The site on this target, a STY0301 family protein from Roseomonas, posed a problem of mixed chemistry. Its strands and loops set greasy valine, methionine and aromatic side chains among glycines and charged groups, so a binder had to cover nonpolar surface while accommodating the charges beside it. All structures and binding outcomes here came from computation, and none from experiment.

Target sequence: MLRLAVIGLALTIVAPANGQEELPACPETIAVTDATQGAAPAGWQHFQRDMPHRLIDIRFYAGPPAEGRFVEPVAGSGRGTVVSMRYGLPAVEGPVWMSCVYAATAHVLVRQLTGPFPPHVRVNHDRADGRTFITYN

Starting minibinder, 70 residues: MAEIKVKNPKLKKKAIKFLRKLGAEVDDNGRLLKDDVDVFLKEYPDVLFIVVPDKNGEVHPKKFRADDED

Predicted complex (target, then binder):
């Protein structure tokens, strides 16, 4: 007998936390195709640069993004080249949406999150390499 | 290029005052006059988070609310 996990349980239950406590990953880049509303002015040409847009921020909404109700971080901090904002998502009433924000475009990705949420979510920006990433400490 | 980007004027004034308290040379429009301090800002409608590493690498996190008197 054998199923220490079945009886000991807590070990097995704790082990599968990998799917429930992690938020979805924002893509590191997105591609956006702009549309123009007509011919360029005389003497000019439209030119679409082939430019990936890098992830520069991650924000959260309390409720649908169209309502514009941002979840405020509970604290800001920094260490070395890294600046962090910490969020207490479990304290948010109602649905939580995640937003991935990208450089040089107004286009964002949004996604409704499912709980339970990690108790501490840090959005980090590392100035050394321009990365934006989440940690759970 | 070194101007703090803050939309809410009350929050901008608080940020400037805080930066000056840390010894940064910043004008009334939020322009940093020296390249000796980095400023990281995240603005929400009524809240500004500001993180400032100083020249020694010490970090000075602060939160400002637009409606606070302090």
């Amino acid at each position: 007998m054998l199923r220490l996990a079945v009886i000991g349980l807590a070990l097995t239950i704790v082990a599968p936390a990998n799917g429930q406590e992690e938020l979805p990953a924002c893509p590191e880049t997105i591609a956006v195709t702009d549309a123009t509303q007509g011919a360029a002015p005389a003497g000019w040409q439209h030119f679409q640069r082939d430019m990936p847009h890098r992830l520069i921020d991650i924000r959260f909404y309390a409720g649908p993004p169209a309502e514009g109700r941002f979840v405020e971080p509970v604290a800001g901090s920094g260490r070395g080249t890294v600046v962090s904002m910490r969020y207490g998502l479990p304290a948010v009433e109602g649905p939580v949406w995640m937003s991935c924000v990208y450089a040089a475009t107004a286009h964002v990705l949004v996604r409704q999150l499912t709980g339970p949420f990690p108790p501490h979510v840090r959005v980090n920006h590392d100035r050394a390499d321009g990365r934006t990433f989440i940690t759970y400490n | 290029m070194a101007e703090i980007k803050v939309k809410n004027p009350k929050l901008k004034k608080k940020a400037i005052k805080f930066l000056r308290k840390l010894g940064a040379e910043v004008d009334d429009n939020g322009r940093l006059l020296k390249d000796d301090v980095d400023v990281f800002l995240k603005e929400y409608p009524d809240v500004l988070f500001i993180v400032v590493p100083d020249k020694n690498g010490e970090v000075h996190p602060k939160k400002f609310r637009a409606d606070d008197e302090d």

In the starting model, binder F40, Y44, F49 and V51 lay across a target patch that included F70, P73, V83 and M85. Binder D38, K42 and R65 formed salt bridges with target R127, D57 and E72, respectively. Each step altered the binder and was compared with the baseline, the best design up to that point, initially the starting sequence.

## Step 1: E43L+F49M

E43L+F49M underperformed badly in silico. In the baseline, binder E43 on the first strand made a backbone hydrogen bond to target R59, and binder F49 on the second covered target P73 and M85. The variant could not be placed reliably, and this pair alone could not show which substitution was responsible.

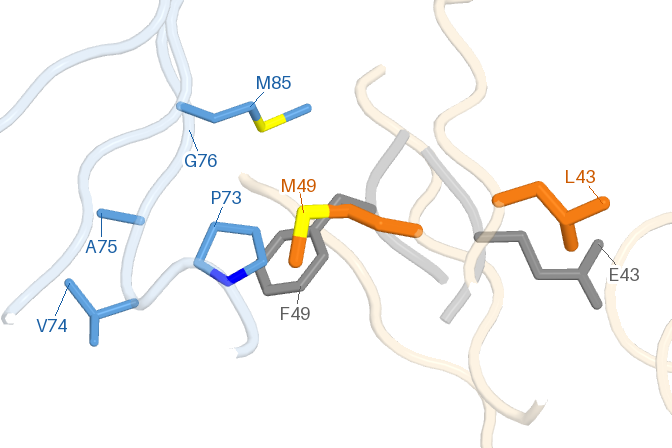
F49M and E43L with target P73, V74, A75, G76 and M85, showing old side chains in gray, new ones in orange and target residues in blue. Only one of the repeated predictions is pictured each time, with dashes for its possible hydrogen bonds; the text follows the consensus of the predictions, so the two can differ.

## Step 2: E43R+R65Y

E43R+R65Y was expected to hurt binding severely, and it yielded no dependable pose. It reversed the charge of binder E43, whose backbone had bonded to target R59, and removed the charge that third-strand R65 had paired with target E72. Either change could have contributed.

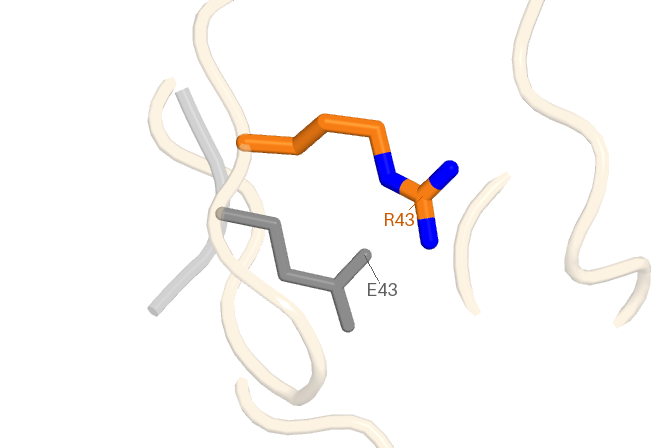
E43R, with no target residue near enough to draw.

## Step 3: V47Y

V47Y underperformed in silico. Binder V47, on the second strand, had rested against target E72, whereas the tyrosine variant had no trustworthy placement. The ring may have been too bulky for that space.

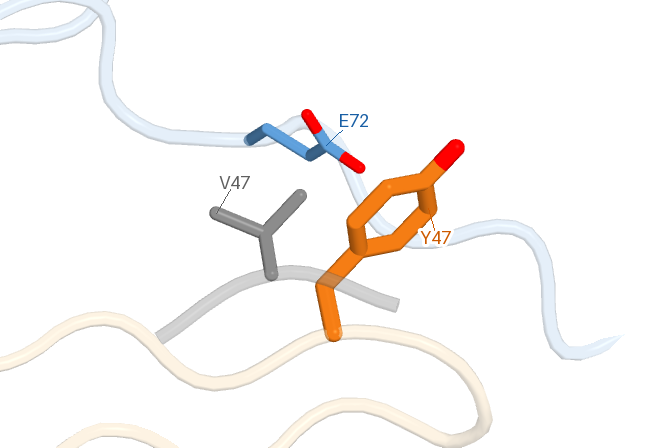
V47Y beside target E72.

## Step 4: V51M+R65F

The prediction for V51M+R65F fell below the baseline. Binder V51 had made a compact nonpolar contact with target V83 from the second strand, and binder R65 had paired with target E72. With the new pose uncertain, neither the longer methionine nor the phenylalanine could be singled out.

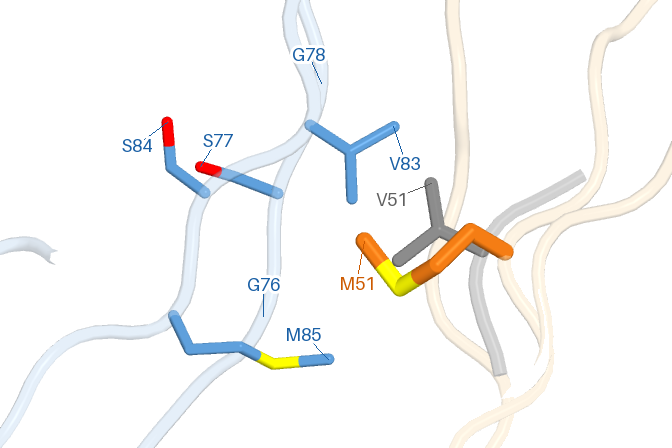
V51M with target G76, S77, G78, V83, S84 and M85.

## Step 5: E43L

E43L alone was expected to hurt greatly, so it was enough to produce a loss like that of step 1. No reliable pose remained. The contacts did not explain this, since leucine could make the same backbone bond to target R59. Glutamate may have supported the binder's strand or complemented nearby positive charge, roles that neither leucine nor arginine would necessarily fill.

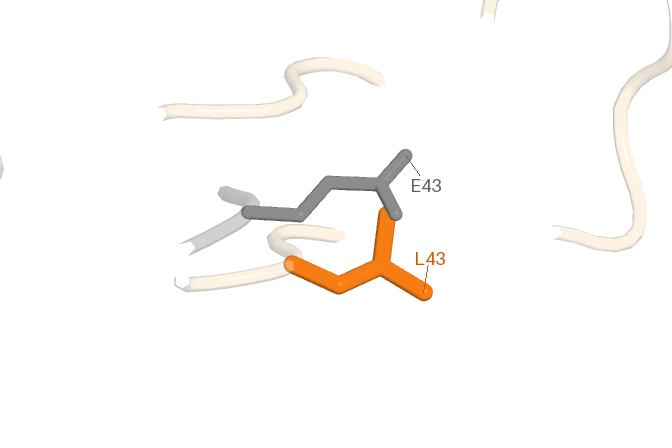
E43L, with no target residue within drawing range.

## Step 6: R65F

On its own, R65F underperformed in silico and left the pose in doubt. Phenylalanine could not reproduce arginine's salt bridge to target E72, and a nonpolar ring was plausibly a poor neighbor for that acid.

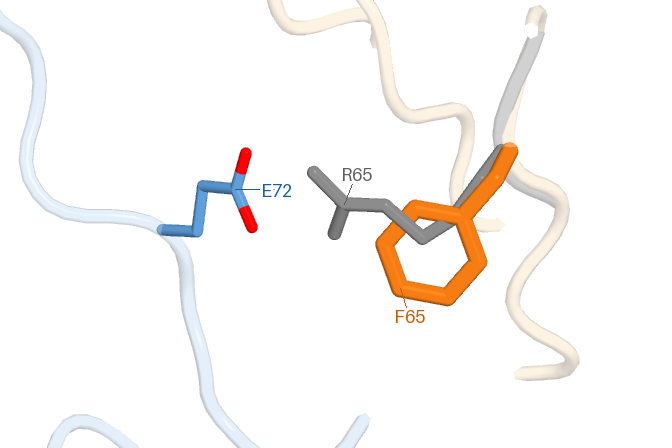
R65F and target E72, with the variant laid onto the earlier design's pose.

## Step 7: F40M+V59H

F40M+V59H roughly matched the baseline in silico and was not kept. On the binder's first strand, methionine preserved phenylalanine's contacts with target V83, H125 and R127. On the third, histidine retained valine's contact with target G78 and also reached V83, without a net predicted gain for the pair.

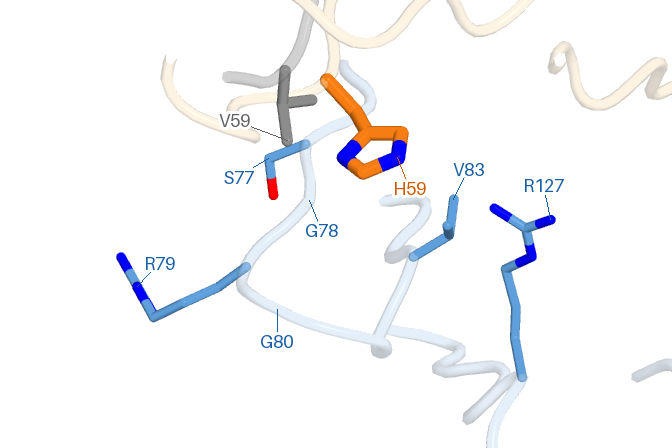
V59H with target S77, G78, R79, G80, V83 and R127.

## Step 8: V47A

V47A made little predicted difference, so the baseline stayed. Alanine only grazed target E72, where valine had sat firmly, but binder Y44 gained a contact with that glutamate. The tyrosine may have compensated, and shrinking this position was better tolerated than enlarging it.

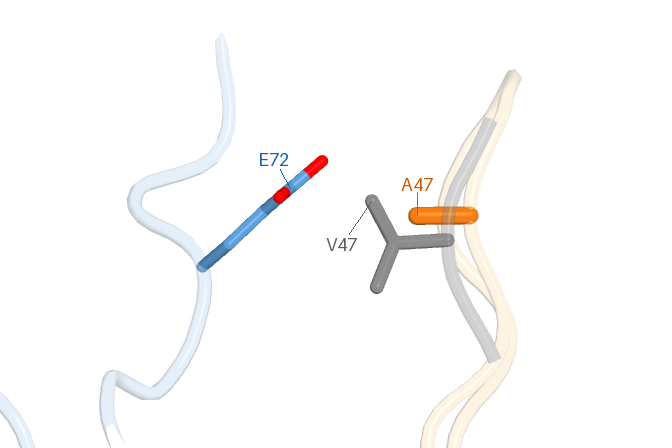
V47A next to target E72.

## Step 9: P53F

P53F outperformed the baseline in silico and replaced it. Proline, on the binder's second strand, had scarcely reached target R127, while phenylalanine lay against target G78, V83 and R127. The ring probably filled unused space: glycine leaves backbone exposed, valine offers nonpolar surface, and arginine can lie along an aromatic face.

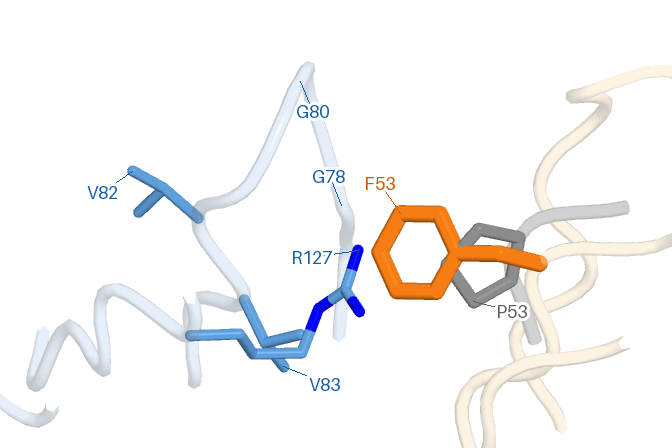
P53F with target G78, G80, V82, V83 and R127.

## Step 10: F40L

F40L, made on the P53F baseline, was expected to hurt substantially. Binder F40 had covered target V83, M85 and H125, and with leucine there was no convincing pose. Methionine had been tolerated in step 7, albeit in a different background, so the position may have needed a reach or shape that branched leucine lacked.

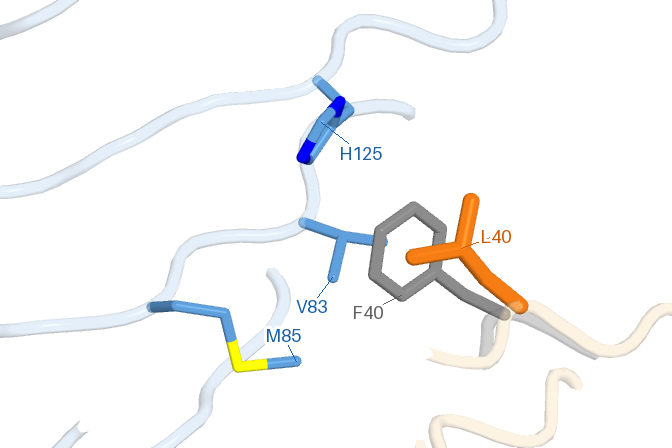
F40L with target V83, M85 and H125.

## Step 11: R65F

With P53F in place, R65F again underperformed in silico. Arginine's salt bridge to target E72 disappeared, and phenylalanine found no lasting contact. The ring apparently brought exposed nonpolar surface and nothing in return.

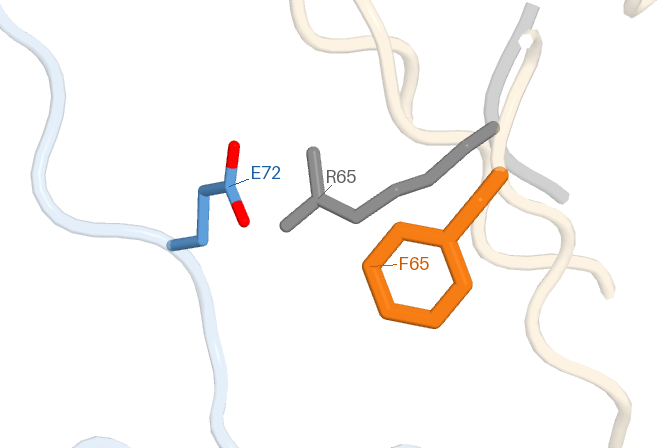
R65F near target E72.

## Step 12: V59F

V59F was predicted to hurt binding. Phenylalanine touched target G78 just as valine had, and binder K42 gained a hydrogen bond to target Y87. These contacts did not account for the decline, and histidine's tolerance in step 7 argued against a simple ban on rings.

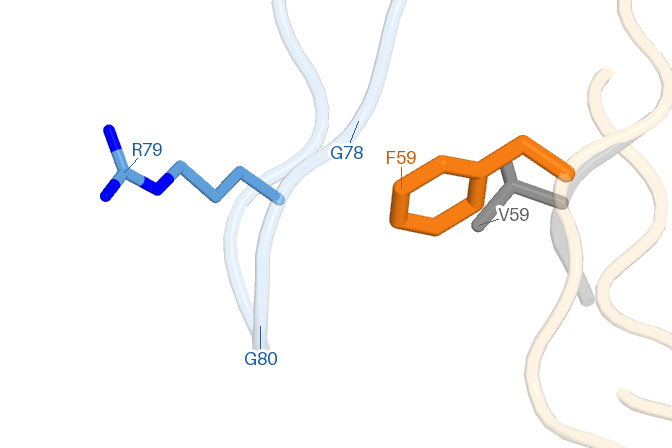
V59F with target G78, R79 and G80.

## Step 13: D38G+F53M

D38G+F53M underperformed by a wide margin in silico, and its placement was unreliable. Both original side chains had met target R127: first-strand D38 through a salt bridge, and F53 through packing that extended to target G78 and V83. Losing both partners may have undone that end of the interface, though their shares could not be separated.

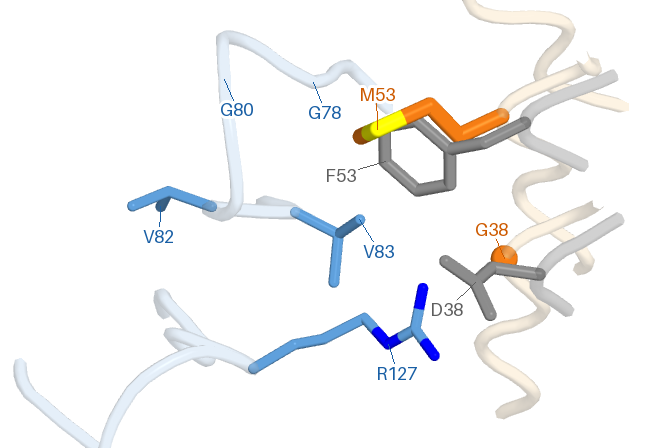
F53M and D38G with target G78, G80, V82, V83 and R127.

## Step 14: E3K+R65K

E3K+R65K came out about level in silico and was not adopted. Binder position 3, in a loop, had no persistent target contact either way. Lysine at binder position 65 lost the salt bridge to target E72, which suggested that the bridge was dispensable and that phenylalanine's nonpolar character had been the earlier problem.

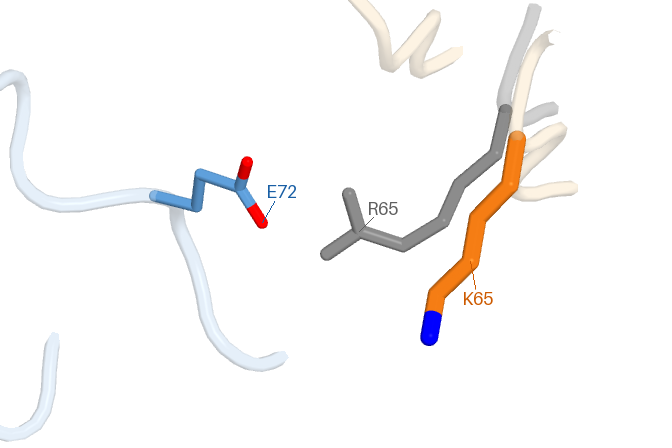
R65K and target E72.

## Step 15: K7E+V37I

K7E+V37I left the prediction essentially unchanged and was set aside. Both positions lay in binder loops and made no sustained target contact before or after, consistent with their small effect.

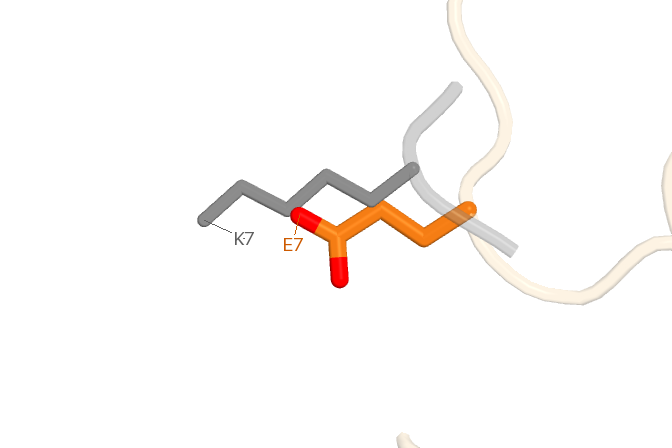
K7E, with no target residue close enough to show.

## Step 16: F49W

F49W was expected to help, and it joined P53F in the baseline. Tryptophan kept phenylalanine's contacts with target P73 and M85 and extended onto A75 and G76. Binder P61 also regained its starting contact with target G76. Alanine and glycine leave a shallow surface, which probably suited the broad, flat indole ring.

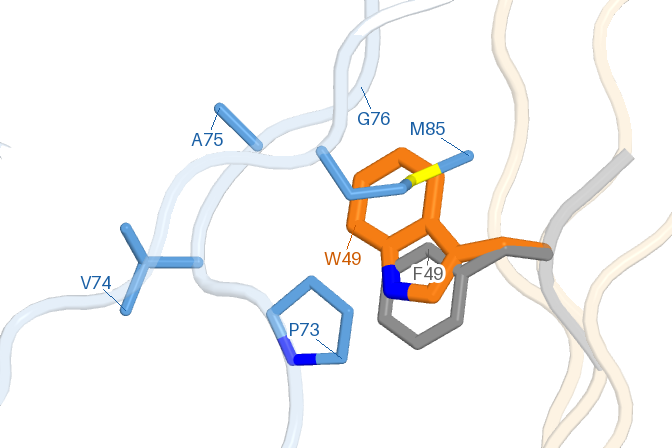
F49W with target P73, V74, A75, G76 and M85.

## Step 17: E3K+V47T

E3K+V47T outperformed the baseline in silico, and both substitutions were kept. Threonine, close to valine in shape, still lay against target E72 and added a hydrogen bond to it, while binder K3 stayed off the interface. Binder K42 gained a hydrogen bond to target Y87, and binder Y44 came against target E72. Binder P61 lost target G76, and binder R65 lost its salt bridge. The new hydroxyl was a plausible contributor, but V47T was never tested alone.

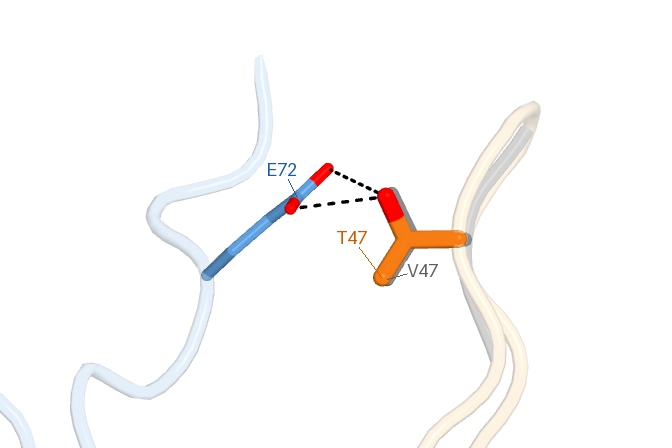
V47T with target E72.

## The resulting design

The best design overall carried E3K+V47T+F49W+P53F. It far outperformed the start in silico, with a confidently modelled interface.

Final sequence: MAKIKVKNPKLKKKAIKFLRKLGAEVDDNGRLLKDDVDVFLKEYPDTLWIVVFDKNGEVHPKKFRADDED

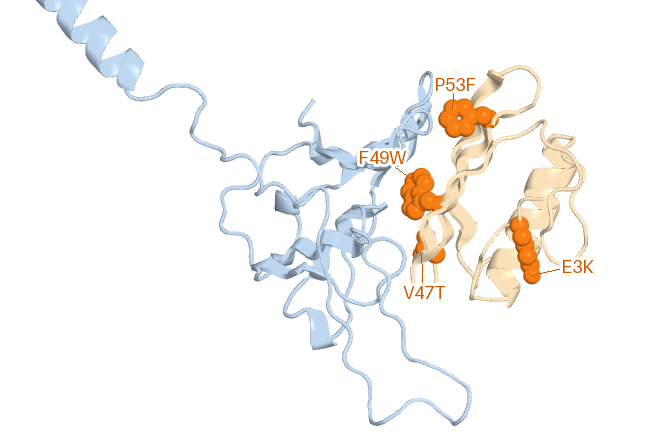
The whole final complex, with the target in pale blue, the binder in pale orange and side chains that differ from the start as orange spheres.

## What the predictions favored

The predictions favored broad aromatic side chains over the target's nonpolar and glycine-rich surface. Binder W49 spanned target P73 through G76 and M85, binder F53 met target G78, V83 and R127, and binder F40 covered target V83, M85 and H125. Binder Y44 lay on target R59, F70, E72 and P73 and hydrogen-bonded to Y87. Smaller binder residues completed the surface: P45 on target F70, V51 on target V83 and V59 on target G78.

Around this core, the favored design matched polar groups. Binder D38 paired with target R127, binder K42 engaged target D57 and Y87, and binder E43 bonded through its backbone to target R59. Beside target E72, the models preferred a small side chain at binder position 47, with threonine in the best design, and accepted arginine or lysine at 65.

The predictions argued against leucine at binder positions 40 and 43, tyrosine at 47, and phenylalanine at 59 or 65, and against replacing D38 and F53 together. Added bulk was expected to help where it covered more of the target, as at binder positions 49 and 53.